# Reading the interface of a minibinder, step by step

The target is [ribosomal protein bS18]-alanine N-acetyltransferase from Catenibacterium.

Target sequence: MLLREMQEEDLDEIERLEGLLFTPAWSKEDFLHELKTNDYAHYYVLVDDKIVGYAGFWYAYENCELTTIGIDPNYQGKGLSKLLMDYGLKEGHNKGCMNYSLEVRVSNERAIRLYKRYGYEICAIRKDYYADHEDAYLMVRKEEK

Starting minibinder sequence: MTFSEYLDQFGPVRGQILRVIPKRELEREVEETGSDDVDELAESLQERMRVMFNLDNWKPPPQ

All structures here are predicted, and all effects on binding are computed from them rather than measured.

## Step 1

Does the binder hold the target more tightly with p.Glu25His and p.Met52Ala? Seemingly not; its predicted grip loosens, and the starting design remains the reference, the best design so far.

Binder Glu25 hydrogen-bonds to target Tyr40 and Tyr61, while binder Met52 lies against target Asn38, Asp39 and Tyr40. Alanine is probably too short to cover that patch, but the variant cannot be placed reliably, and either substitution could be responsible.

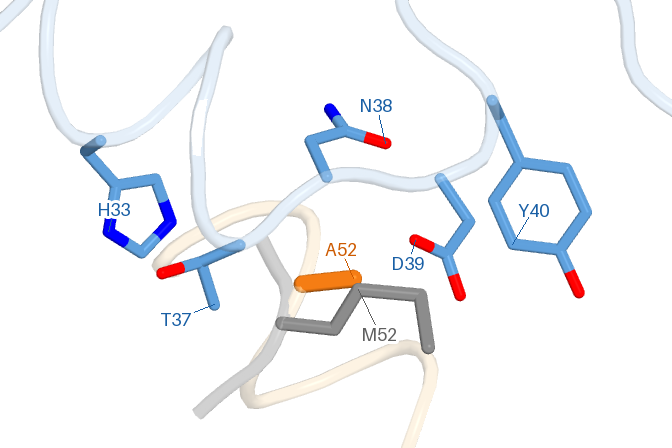
Binder p.Met52Ala, with the old side chain gray, the new one orange, and target residues including His33, Asn38 and Tyr40 blue. The close-ups each come from a single predicted structure, whose polar contacts are dashed; the text goes by what most predictions agree on, which may be fewer bonds.

## Step 2

Do p.Leu18Val and p.Pro61Ile undermine what the reference already does well? Yes, the prediction worsens, and both are dropped.

Binder Leu18 only grazes target Trp58, whereas Pro61, in the binder's tail, rests on target Trp26 and Thr67. Losing proline's rigid ring may loosen the tail, although no dependable model of the variant complex confirms this.

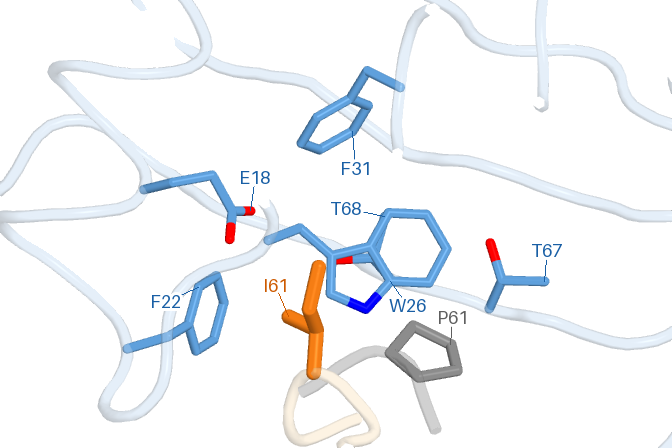
Binder p.Pro61Ile near target Phe22, Trp26 and Thr67.

## Step 3

Gain, loss or no change from p.Ile21Val with p.Trp58Tyr? A predicted gain, making this variant the reference.

The binder's smaller Val21 keeps target Tyr40 but gives up Ala60 and Tyr61, and binder position 58 remains marginal to the interface. Elsewhere, binder Gln16 gains hydrogen bonds to target Glu65 and Arg126, binder Ile17 reaches target Trp58, and binder Arg14 loses its salt bridge to target Glu65. The benefit may come from the binder's second helix settling differently.

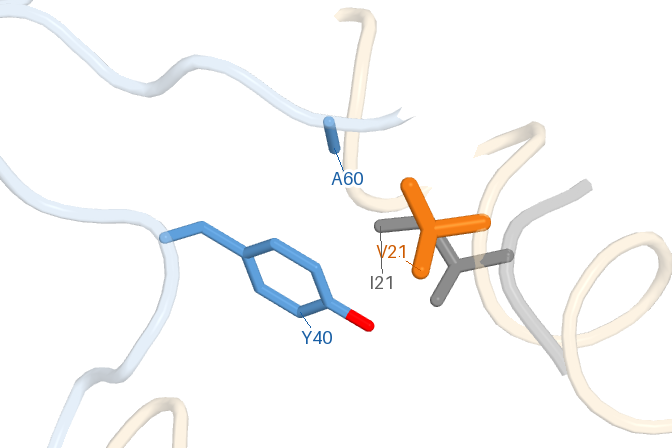
Binder p.Ile21Val beside target Tyr40 and Ala60, with the old binder overlaid on the new pose.

## Step 4

How do p.Val13Leu and p.Arg28Tyr affect binding? Very unfavourably: predicted binding suffers badly, and the reference stays.

Binder Val13 just brushes target Tyr129, and binder Arg28 hydrogen-bonds to target Tyr61. A stiff tyrosine ring may be unable to reproduce arginine's flexible reach, though the variant's placement is too uncertain to tell.

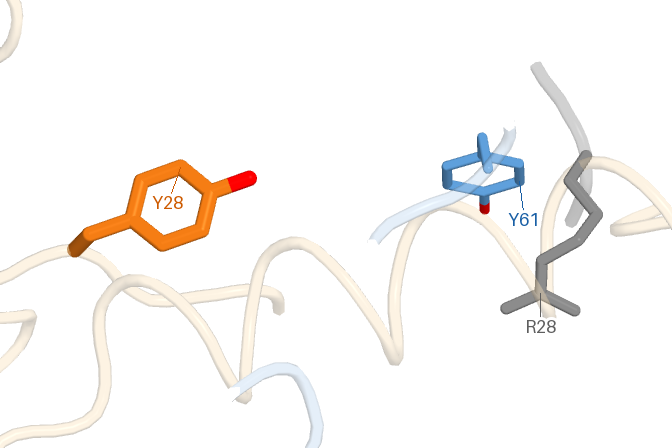
Binder p.Arg28Tyr beside target Tyr61, overlaid on the earlier pose.

## Step 5

Would a variant with p.Gln16Arg, p.Phe53His and p.Gln63Val be preferred? No, the reference is predicted to bind far better.

Binder Gln16 hydrogen-bonds to target Arg126, which could repel an arginine. Binder Phe53 nestles against target Asn38, Tyr40 and Trp58, where histidine would offer a smaller, more polar ring. Binder Gln63 hydrogen-bonds to target Tyr115, which valine's side chain cannot do. Each loss is plausible, but no trustworthy pose emerges to distinguish them.

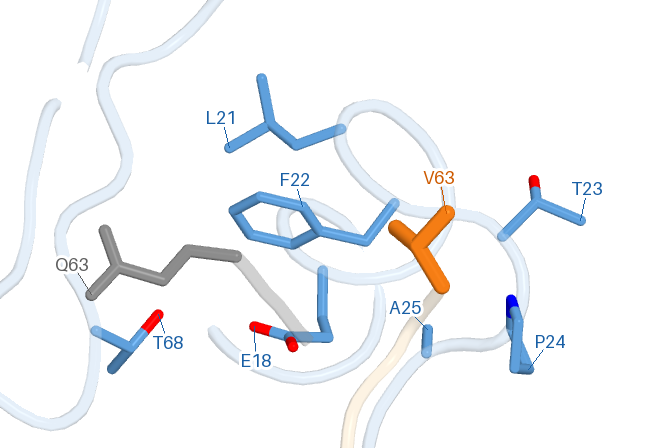
Binder p.Gln63Val near target Glu18, Phe22 and Thr68, overlaid on the earlier pose.

## Step 6

A quick check on p.Ile17Tyr, p.Arg19Val and p.Arg28Lys: gain, loss or wash? A large predicted loss, so none is kept.

Binder Ile17 fits among target Trp58, Ala60, Asn63 and Glu65, where tyrosine may be too bulky. Binder Arg28's hydrogen bond to target Tyr61 is again at risk. Removing binder Arg19 should ease repulsion from target Arg126, yet the variant finds no convincing position.

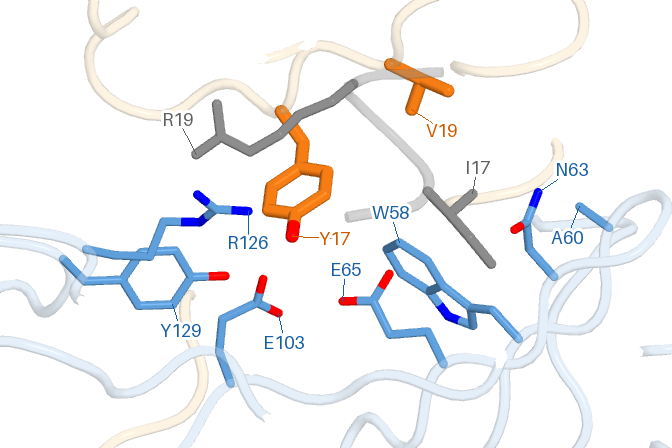
Binder p.Ile17Tyr and p.Arg19Val near target Trp58, Asn63, Glu65 and Arg126, overlaid on the earlier pose.

## Step 7

Do p.Arg19Ala and p.Arg24Asn tighten the binder's hold? Seemingly not; its modelled grip loosens greatly, and the reference stands.

The like charge near target Arg126 goes again, but so does binder Arg24, which lies along target Tyr61 and forms a salt bridge with target Glu62. Short, neutral asparagine probably cannot replace it, although the variant's own contacts are unresolved.

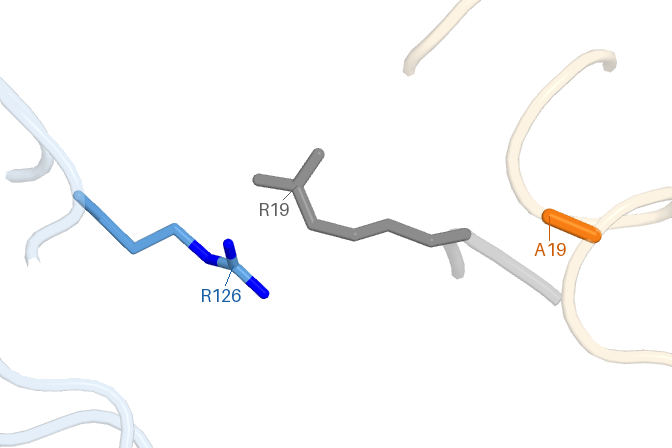
Binder p.Arg19Ala beside target Arg126, overlaid on the earlier pose.

## Step 8

Do p.Arg14Asp, p.Pro22Tyr and p.Pro61Lys undermine the reference's strengths? No, they build on them with a large predicted gain, and this variant becomes the reference.

Binder Lys61 keeps proline's contacts with target Trp26 and Thr67, reaches target Trp58, and forms a salt bridge with target Glu65. Lysine's chemistry suits the site: a hydrocarbon stem for the aromatic rings and a positive tip for the acid. Binder Asp14 sits near like charges on target Glu65 and Glu103, and binder Tyr22 makes no lasting contact.

Binder Pro12, Val13 and Val20 also gain packing, while Gln16 loses its hydrogen bonds. Lys61 is a tempting explanation, but the gain belongs to the three substitutions together.

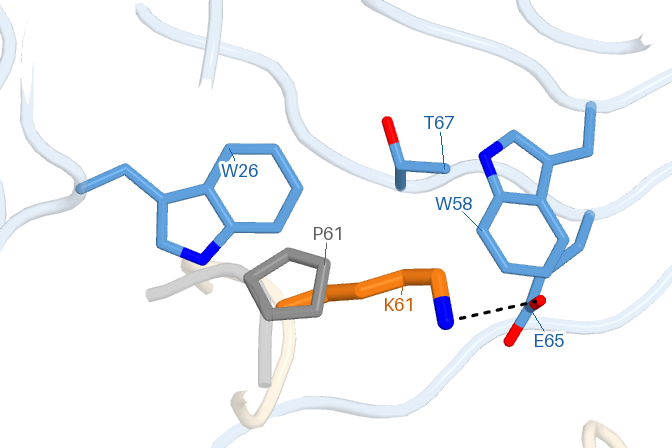
Binder p.Pro61Lys among target Trp26, Trp58, Glu65 and Thr67.

## Step 9

Gain, loss or no change from p.Met52Arg with p.Lys61Arg? A computed loss, leaving the reference in place.

Binder Arg52 lacks methionine's contact with target Asp39. Binder Arg61 keeps the salt bridge to target Glu65 but leaves target Trp26, and the neighbouring tail loses hydrogen bonds to target Leu66 and Thr68. Preserving the charge may not be enough to preserve the fit.

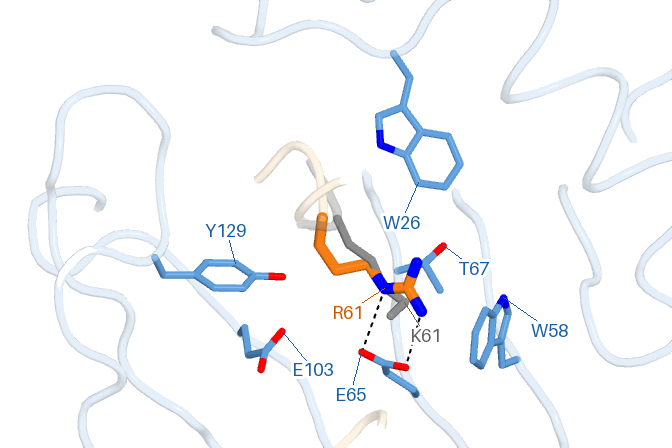
Binder p.Lys61Arg among target Trp26, Trp58, Glu65 and Tyr129.

## Step 10

What effect do p.Val13Met and p.Lys61Met have? An unfavourable one: predicted binding suffers, and neither is retained.

Binder Met61 still touches target Trp26, Trp58 and Thr67 but cannot form the salt bridge with target Glu65. Binder Met13 also loses contact with that glutamate. Packing alone seems insufficient at position 61, though the paired substitution clouds that inference.

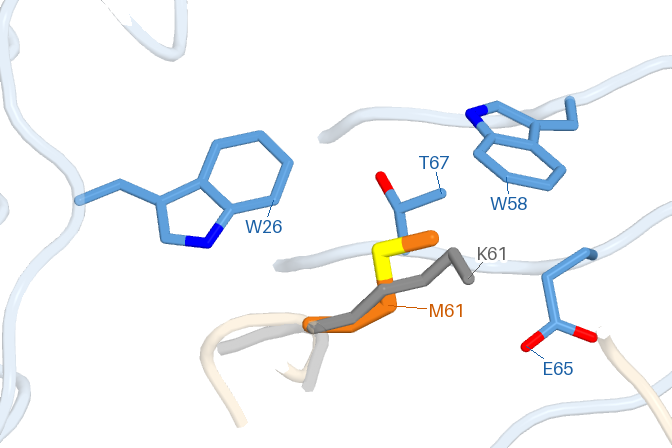
Binder p.Lys61Met among target Trp26, Trp58, Glu65 and Thr67.

## Step 11

Would p.Val20Arg with p.Phe53Ser be preferred for engaging the target? No, the reference is expected to bind far better.

Binder Val20 rests on target Tyr61, and binder Phe53 covers target Asn38, Tyr40 and Trp58. Serine would leave that largely aromatic patch exposed. As in step 5, a variant lacking Phe53 has no reliable placement, which suggests that the ring matters without isolating its role.

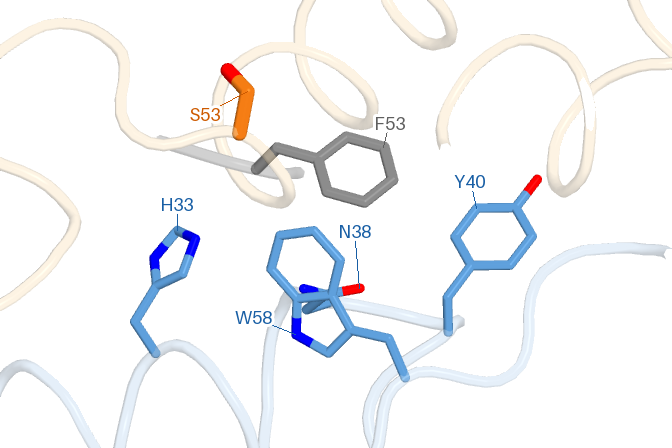
Binder p.Phe53Ser near target Asn38, Tyr40 and Trp58, overlaid on the earlier pose.

## Step 12

A quick check on p.Val13Arg, p.Arg24Ala and p.Lys61Arg: gain, loss or wash? A heavy predicted loss, so the reference holds.

Binder Ala24 still touches target Tyr61 but forfeits the salt bridge to target Glu62, and binder Arg13 lacks valine's contact with target Glu65. Binder Arg61 pairs with target Glu65 and Glu103 yet again leaves target Trp26. The added charge pairing apparently cannot offset these losses.

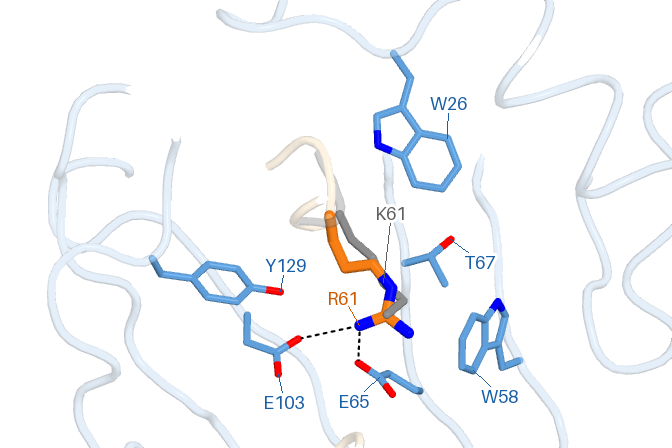
Binder p.Lys61Arg near target Trp26, Glu65 and Glu103.

## Step 13

Does the variant with p.Val51His and p.Gln63Tyr hold on more tightly? Seemingly not; its predicted grip is much weaker, and it is set aside.

Binder His51 keeps the backbone hydrogen bond to target His33 and adds contact with target Thr37. Binder Tyr63 reaches target Phe22 and Tyr130 but abandons glutamine's hydrogen bonds to target Leu66, Arg105 and Tyr115. Binder Pro62 also loses its bond to target Thr68, so the ring probably disrupts the tail's polar network.

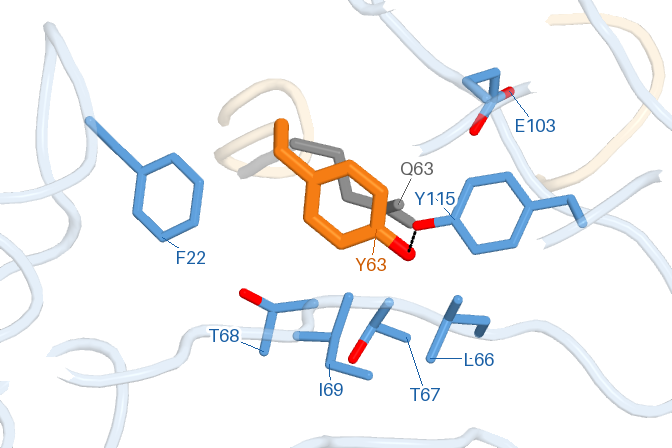
Binder p.Gln63Tyr among target Phe22, Leu66, Thr68 and Tyr115.

## Step 14

Do p.Val20Glu, p.Val21Ile and p.Lys61Arg undermine the reference? Yes, modelled binding declines, and none carries forward.

Binder Glu20 hydrogen-bonds to target Asn63 but brings negative charge close to target Glu62. Binder Ile21 regains target Ala60 and Tyr61, while binder Arg61 once more misses target Trp26. Repulsion and a poorer tail fit may outweigh the recovered packing.

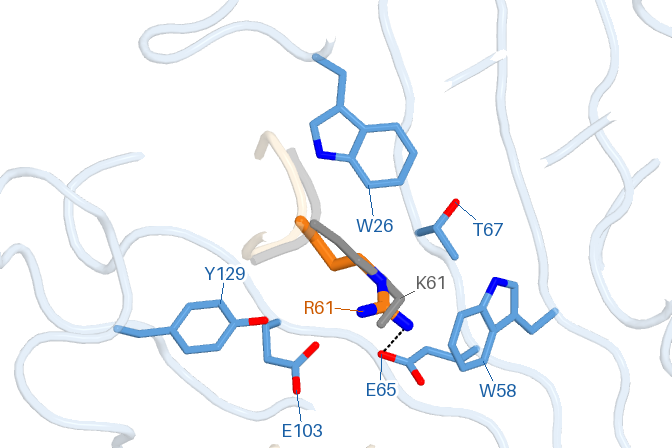
Binder p.Lys61Arg beside target Trp26, Trp58, Glu65 and Thr67.

## Step 15

Gain, loss or no change from p.Pro60Glu with p.Gln63Phe? A predicted loss, so the reference is unchanged.

Binder Glu60 keeps the backbone hydrogen bond to target Trp26 but loses proline's packing against target Tyr129 and Tyr130. Binder Phe63 behaves much as tyrosine does, meeting target Phe22 while giving up glutamine's hydrogen bonds. Again, an aromatic ring seems a poor trade here.

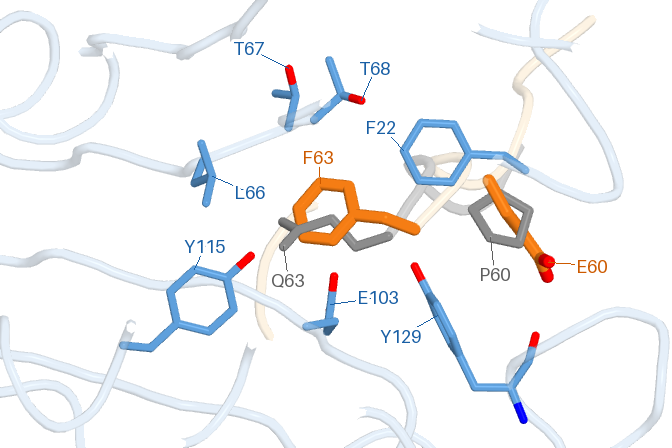
Binder p.Gln63Phe and p.Pro60Glu near target Phe22, Thr68, Tyr115 and Tyr129.

## Step 16

How do p.Lys23Glu and p.Ser44Asp affect binding? Favourably: predicted binding improves, and this variant becomes the reference.

Neither position, in the binder's second and third helices respectively, touches the target consistently before or after. The binder becomes more negative, but the contacts do not explain the gain.

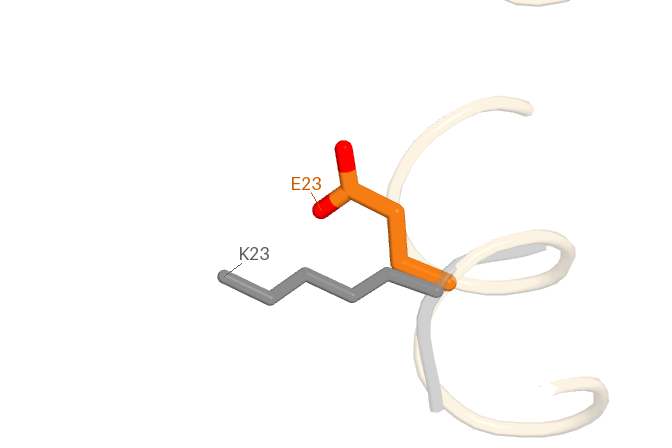
Binder p.Lys23Glu, with no target residue close enough to draw.

## What the predictions favour

The best design overall comes from step 16 and is predicted to bind far better than the start. It carries p.Arg14Asp, p.Ile21Val, p.Pro22Tyr, p.Lys23Glu, p.Ser44Asp, p.Trp58Tyr and p.Pro61Lys.

Final sequence: MTFSEYLDQFGPVDGQILRVVYERELEREVEETGSDDVDELAEDLQERMRVMFNLDNYKPKPQ

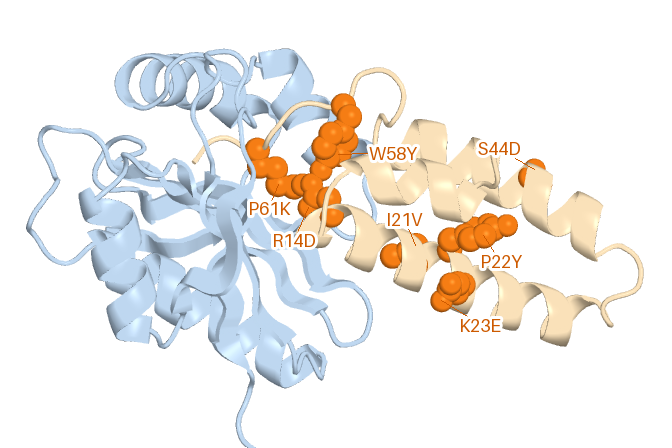
The final complex, with the target pale blue, the binder pale orange, and side chains that differ from the start as orange spheres.

Because every step combines substitutions, preferences at single positions are inferences. In the binder's tail, the predictions favour Pro60 against target Tyr129 and Tyr130, and a slender, positive Lys61 that touches target Trp26 and Trp58 while pairing with target Glu65. At the tip they favour polar Gln63, hydrogen-bonded to the target's backbone and Tyr115.

On the binder's helices, they favour hydrophobic Met52 and aromatic Phe53 around target Tyr40, compact valines at positions 13, 20 and 21, and a long, positive Arg24 for target Glu62.

The variants that fare worse suggest what to avoid in the binder: aromatic rings or valine at 63, arginine or uncharged residues at 61, smaller polar residues at 53, larger residues at 13, charged residues at 20, and loss of the charge at 24.